# Mutating a minibinder against a ribonuclease P protein

The target is the ribonuclease P protein component from an unclassified Elusimicrobiota bacterium.

Target sequence: MRQGLKFSGDFFDLYVRKRETDAVSSRLAVRVPKKSGNAVQRNRIKRLAREVFRCLRPNLKASADLLVLVRPKPGASTVSYSRMEENFTELCRNSGLLP

Starting binder, the first baseline: PSVEELLAKIVDALIAIIDTYNAVYDAPGANDKIKEGVRDEKTIIRNLDMFARIYAQGDRAGLERLLRDNERLLAKFRAALAAFRAQ

Modelled complex:
């Protein structure tokens, strides 16, 4: 039975594909729906996710492709860096990418 | 192609779709006509959920269909990006 790819958090869903080899760096793609805020807010959310990923990437146990879908719900447009980091870290742990 | 090759191609397409969408939709200077070329908010979400479900089921034919669908969507989005950069 294949392990599921999708891991759900408070502010976003994470879709993880672990690579067969560590020869290629991990990648991140972030999708922020229109309902999550105006263009400025959506761009801010994308920047936060990319910064958190950059800090976490050296610690990931395997090279992986990480696709982030931000949930269109209240609070998503004003998420703090620390909340994003906590949620991202938790989902990486749940997927087996962090201890 | 193997299941792993299909997965790699589908993920490559999904990453490219999301990155292309981001490069157009919220970019300064993208007018409504340009944005229409990447207006597929629900399709990207549906494709992610379908991918996760079809992968868990081990549905090889479903993976092949999803790859073709995502290649078509990516081509649409790349055309929109090219139009945006040409203006």
């Amino acid at each position: 039975m294949r392990q599921g790819l999708k891991f759900s958090g408070d502010f976003f869903d994470l879709y993880v594909r672990k690579r067969e080899t560590d020869a290629v760096s991990s990648r991140l793609a972030v999708r922020v729906p229109k309902k999550s805020g105006n263009a400025v807010q959506r761009n801010r959310i994308k920047r936060l996710a990319r910064e958190v990923f950059r800090c976490l990437r050296p610690n990931l146990k395997a090279s992986a492709d990480l696709l982030v879908l931000v949930r269109p719900k209240p609070g998503a447009s004003t998420v703090s860096y620390s909340r994003m980091e906590e949620n991202f870290t938790e989902l990486c742990r749940n997927s087996g990418l962090l201890p | 192609p193997s299941v792993e090759e299909l997965l790699a191609k589908i993920v490559d397409a999904l990453i490219a779709i999301i990155d292309t969408y981001n490069a157009v939709y919220d970019a300064p200077g993208a007018n409504d006509k340009i944005k229409e070329g990447v207006r597929d908010e629900k399709t990207i979400i549906r494709n992610l959920d379908m991918f996760a479900r079809i992968y868990a089921q081990g549905d090889r034919a479903g993976l092949e269909r999803l790859l073709r669908d995502n290649e078509r969507l990516l081509a649409k989005f790349r055309a929109a990006l090219a139009a945006f950069r040409a203006q």

All structures and binding outcomes here are computed predictions, and none has been measured.

## Contacts along both helices

The first mutant is I15L+L48V+F51Y. In the baseline, binder I15 on helix 1 rests against target R27, A29, D65 and L67. On helix 2, L48 meets target Y15 and L67, and F51 meets target L5. The combination is predicted to be very harmful, leaving no reliable binding pose. Reshaping three hydrophobic contacts at once may spoil the fit, though no single mutation can be blamed.

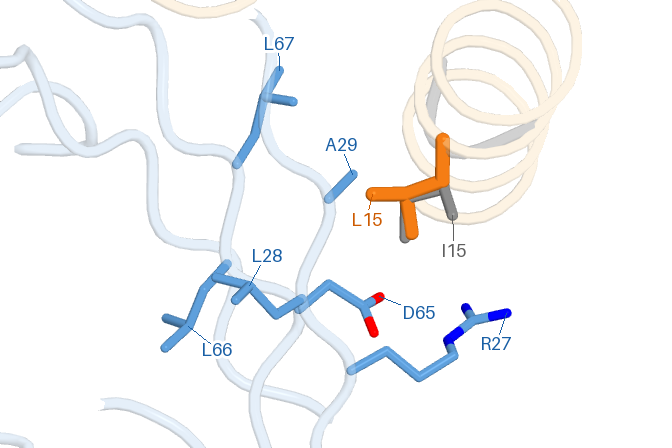
Binder I15L near target R27, A29, D65 and L67, with the old side chain gray, the new one orange and the target's residues blue. Only one of the repeated predictions is pictured each time, with dashes for its possible hydrogen bonds; only those that persist from model to model count as bonds in the text.

Y25R+I45V replaces a binder tyrosine that leans on and hydrogen-bonds to target K34, and an isoleucine that touches target L69. Prediction marks the pair as very harmful, and the binder cannot be placed with confidence. Arginine would put positive charge beside a lysine, while valine may be too short to reach L69.

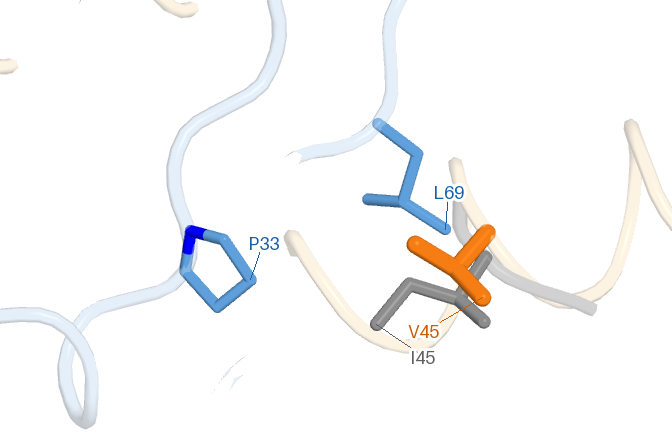
Binder I45V, overlaid on the baseline pose, with target P33 and L69.

In V11W+Y55Q, the outgoing valine contacts target R17 and D65, and the tyrosine lies against target R2 and L5. This mutant is predicted to be harmful. Binder W11 spreads onto target L5, Y15, V16 and L67 as well, while Q55 keeps R2, adding a backbone hydrogen bond, but leaves L5. Binder L48 also loses target L67, and binder A52 loses target Y15. The bulky tryptophan may gain its contacts at the expense of helix 2.

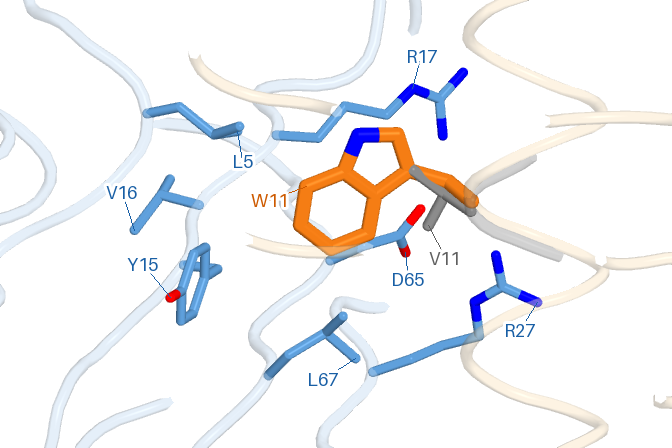
Binder V11W among target L5, Y15, V16, R17, D65 and L67.

## The target's N-terminal stretch and the basic patch around K34

V3A+F51A trims two binder side chains: V3, which only grazes target R2, and F51, which covers target L5. The predicted effect is very harmful, with no dependable pose. Since V3 makes so little contact, uncovering L5 is the likelier cause, although neither mutation is tested alone.

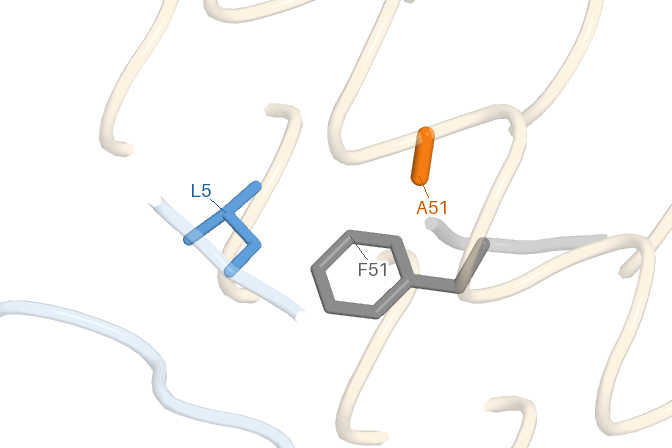
Binder F51A beside target L5.

Next comes V3I+A8R+D49I. Binder V3 and A8 just brush target R2 and R17, respectively, whereas D49 forms a salt bridge with target K6 and a hydrogen bond with target Y15. Together the mutations are predicted to be very harmful, and no convincing complex emerges. Isoleucine can make neither of those polar bonds, and the new arginine may repel R17.

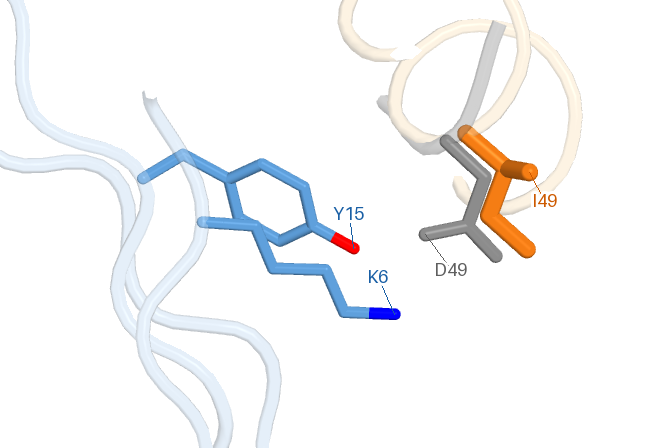
Binder D49I, overlaid on the baseline pose, with target K6 and Y15.

V3D+N22H+E41R pairs another change at the peripheral V3 with two at polar contacts. Binder N22 hydrogen-bonds to target K46 and the backbone of target V30, and E41 lies against target R31 and forms a salt bridge with target K34. This too is predicted to be very harmful, leaving the pose uncertain. Reversing a charge beside two basic residues is a plausible cause, and histidine may fit poorly where asparagine sat.

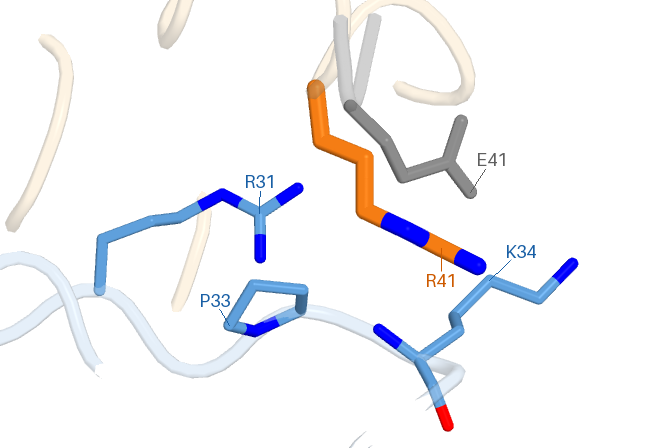
Binder E41R, overlaid on the baseline pose, with target R31, P33 and K34.

N22Q+Y55D lengthens the binder amide that bonds to target V30 and K46, and removes the ring lying on target R2 and L5. The result is predicted to be very harmful. Binder Q22 keeps the V30 bond and touches target R31 and K46, but no longer hydrogen-bonds to K46, and binder D26 loses its salt bridge to the same lysine. Binder D55 retains only L5. Depriving K46 of both polar partners may be costly, as may the lost ring.

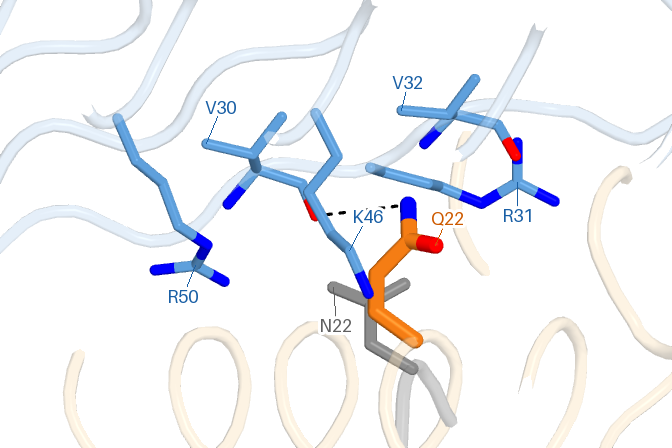
Binder N22Q with target V30, R31, V32, K46 and R50.

D12E+Y25F extends the binder aspartate paired with target R27 and takes the hydroxyl off the tyrosine bonded to target K34. Conservative as they look, the mutations are predicted to be very harmful, and no trustworthy pose remains. Phenylalanine cannot form the hydroxyl's hydrogen bond, and the R27 salt bridge may be sensitive to side-chain length.

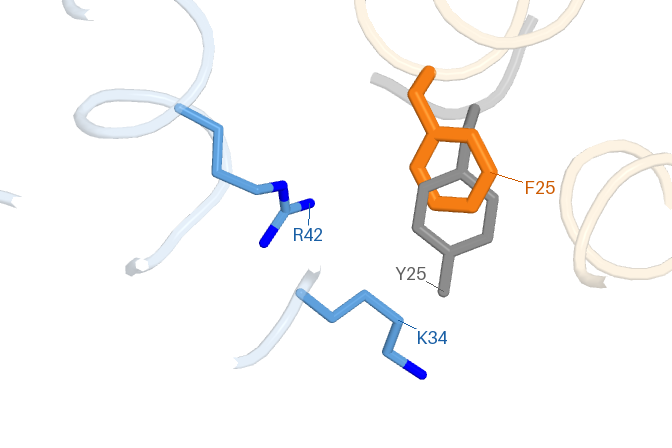
Binder Y25F, overlaid on the baseline pose, with target K34 and R42.

## The target's strands and the helix carrying R42 and K46

D26H+L48Q+D49S alters both helices. Binder D26 touches target A39 and forms salt bridges with target R42 and K46, L48 sits on target Y15 and L67, and D49 bonds to target K6 and Y15. The prediction is very harmful, with no settled binding mode. Two negative charges vanish opposite basic residues and a polar amide enters a hydrophobic contact, and any of these could contribute.

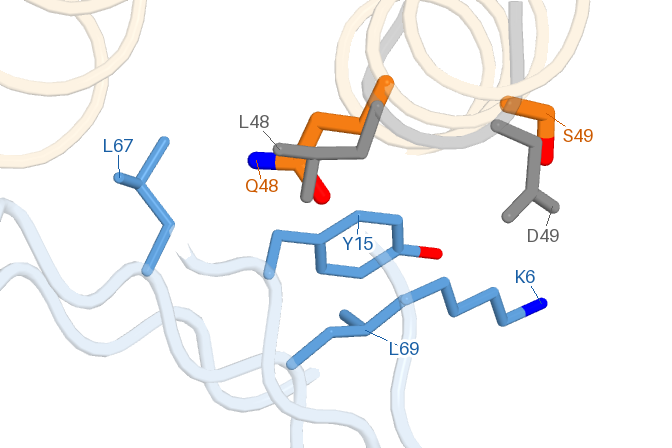
Binder L48Q+D49S, overlaid on the baseline pose, with target K6, Y15, L67 and L69.

D26I+L48Y+Y55N again changes the binder's partner for target R42 and K46 and its leucine on target Y15 and L67, along with the tyrosine on target R2 and L5. It is predicted to be very harmful and yields no reliable pose. Isoleucine cannot form salt bridges, tyrosine may crowd the leucine's space, and asparagine offers little hydrophobic surface.

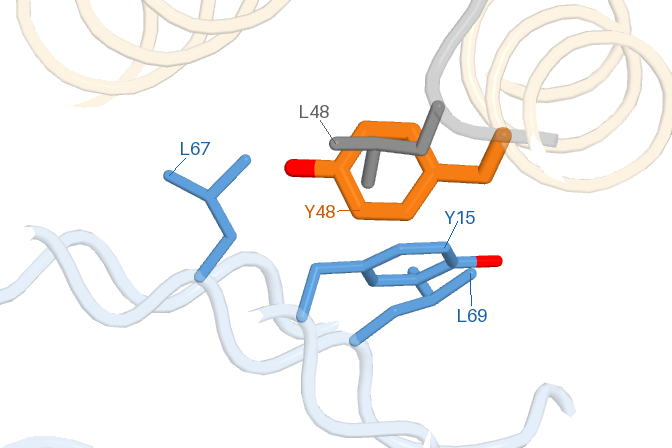
Binder L48Y with target Y15, L67 and L69.

With D12F+F51R, the binder gives up the acid paired with target R27 and the ring resting on target L5. A very harmful effect is predicted, and the binder's position is unresolved. Both substitutions look mismatched: a nonpolar ring replaces a salt bridge, and a charged group faces a leucine.

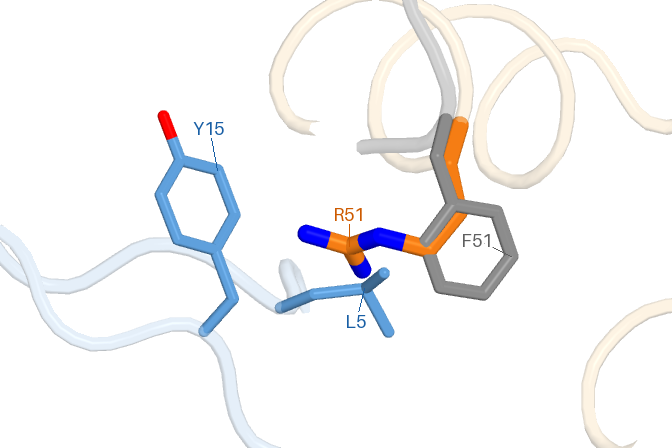
Binder F51R, overlaid on the baseline pose, with target L5 and Y15.

I18L+D26N moves a branch point in the binder side chain touching target A29 and V30, and neutralizes the aspartate facing target R42 and K46. These small changes are predicted to be very harmful, again without a credible pose. Asparagine has nearly the shape of aspartate, so the result suggests that charge matters at position 26, though I18L may share the blame.

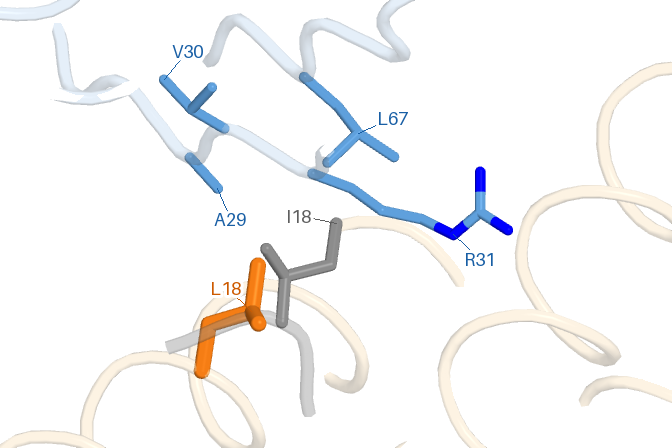
Binder I18L with target A29, V30, R31 and L67.

## Helix 1, from target R27 to K46

I15F+N22D+D26E changes three residues on one face of helix 1. Binder I15 touches target R27, A29, D65 and L67, N22 bonds to target V30 and K46, and D26 pairs with target R42 and K46. The mutant is predicted to be helpful and becomes the baseline.

Binder F15 trades target L67 for L28. D22 gives up the V30 bond but forms salt bridges with target R31 and K46, while the longer E26 reaches target R31, K34 and R42. Elsewhere, binder E4 pairs with target R17, Y25 makes a backbone hydrogen bond with target K34, L14 leaves target L67, and I18 shifts from target A29 and V30 onto L67. The extra negative charge plausibly suits this basic patch, but the three mutations share the credit.

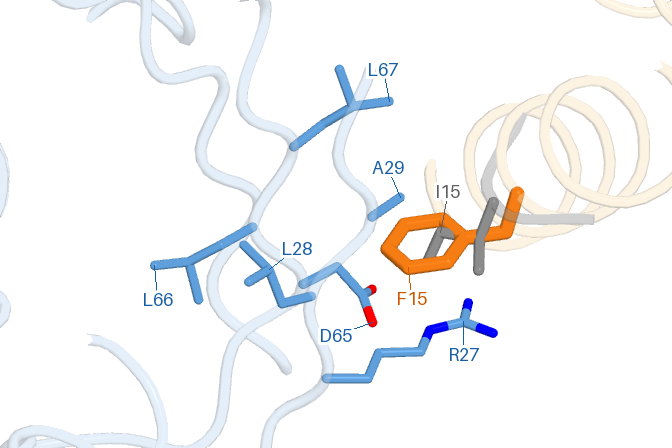
Binder I15F with target R27, L28, A29, D65, L66 and L67.

F15M+D22L+E26R revisits those positions, replacing the binder ring on target R27, L28, A29 and D65 and both acids facing target R31, K34, R42 and K46. It is predicted to be very harmful, and no firm pose is found. The salt bridges at both positions become impossible and an arginine faces the basic patch, so the result says little about methionine itself.

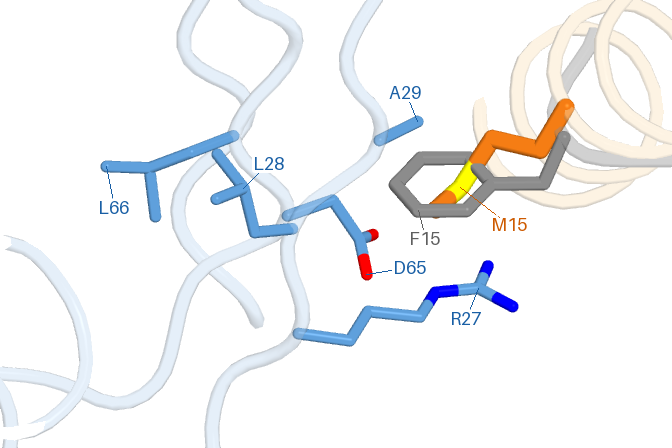
Binder F15M, overlaid on the baseline pose, with target R27, L28, A29, D65 and L66.

F15Y+F51Y adds a hydroxyl to two binder rings, one on target R27, L28, A29 and D65 and the other on target L5. The pair is predicted to be very harmful. The binder's new Y15 keeps those contacts, adds target L67 and hydrogen-bonds to the backbone of target R27 and L66, while Y51 stays on L5. Binder I18 gains target R31 and Y25 changes its grip on target K34, but E26 loses its salt bridges to both. Those losses may outweigh the new bonds, though the contacts do not show which hydroxyl is responsible.

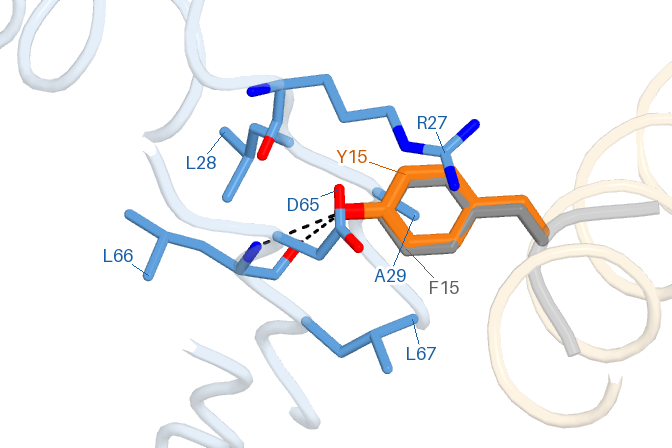
Binder F15Y with target R27, L28, A29, D65, L66 and L67.

E4A+E26K removes two binder glutamates. E4 pairs with target R17 but also sits against the like-charged target E20, and E26 pairs with target R31, K34 and R42. Prediction rates this as very harmful, with no dependable complex. A lysine amid three positive charges is the likelier culprit, consistent with the poor showing of every mutant lacking an acid at position 26.

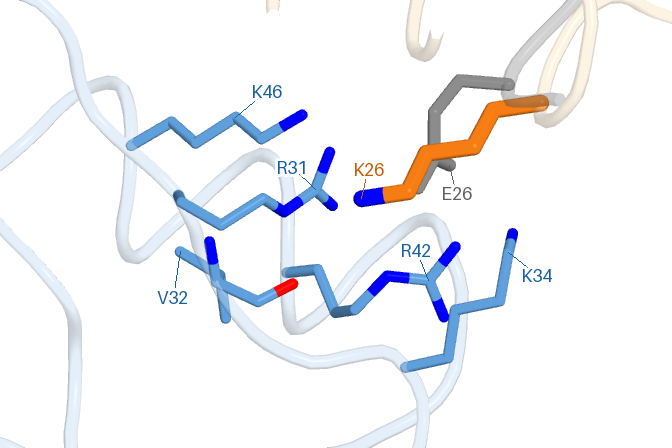
Binder E26K, overlaid on the baseline pose, with target R31, V32, K34, R42 and K46.

## Helix 2 beside target L5, K6 and Y15

D49E+F51M lengthens the binder acid that bonds to target K6 and Y15, and swaps the ring on target L5 for a flexible hydrophobic chain. The mutant is predicted to be helpful and takes over as the baseline. Binder E49 loses both bonds and only skims Y15, while M51 stays on L5. Binder L7 now meets target L5 and R17, and F15 replaces I18 on target L67, while E4 loses its R17 salt bridge and its packing on target E20. Methionine may let the helices settle more closely, but the contacts do not clearly explain the gain.

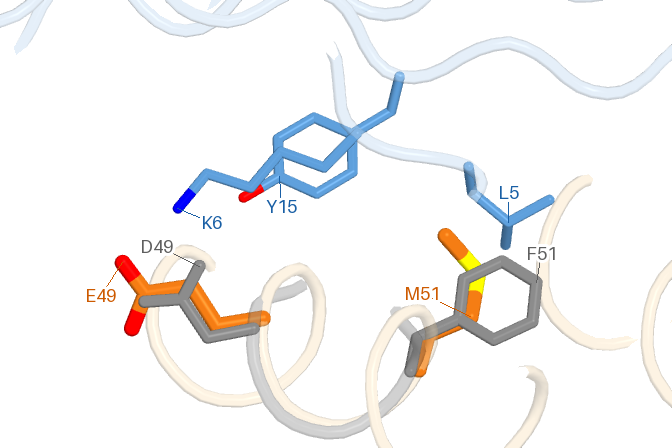
Binder D49E+F51M with target L5, K6 and Y15.

## What this target wants from a binder

The best design carries I15F+N22D+D26E+D49E+F51M. It has a confidently modelled interface and is predicted to bind better than the start.

Final sequence: PSVEELLAKIVDALFAIIDTYDAVYEAPGANDKIKEGVRDEKTIIRNLEMMARIYAQGDRAGLERLLRDNERLLAKFRAALAAFRAQ

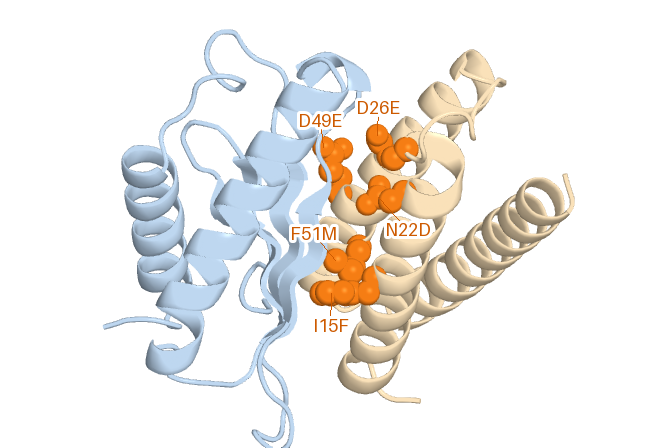
The final complex, with the target pale blue, the binder pale orange and the side chains that differ from the start as orange spheres.

The predictions favor acids facing the target's basic residues: binder D22 and E26 for target R31, K34, R42 and K46, binder E41 for target R31, and binder D12 for target R27. Binder Y21 and Y25 lie beside target R31 and K34. Position 26 gives the most consistent signal, with aspartate or glutamate in every baseline. Position 49 also stays acidic, although its salt bridge to target K6 appears dispensable.

They also favor well-fitted hydrophobic side chains. Binder V11 and F15 rest on the target's strands, I45 and L48 cover target L69, L67 and Y15, and L7, M51, A52 and Y55 gather around target L5.

The predictions disfavor positive charge opposite the basic patch, tryptophan at binder position 11, added hydroxyls at 15 and 51, and small or polar replacements at 48, 51 and 55. Extra contacts alone do not guarantee better predicted binding. Because every mutant combines mutations, each preference for a single position remains an inference.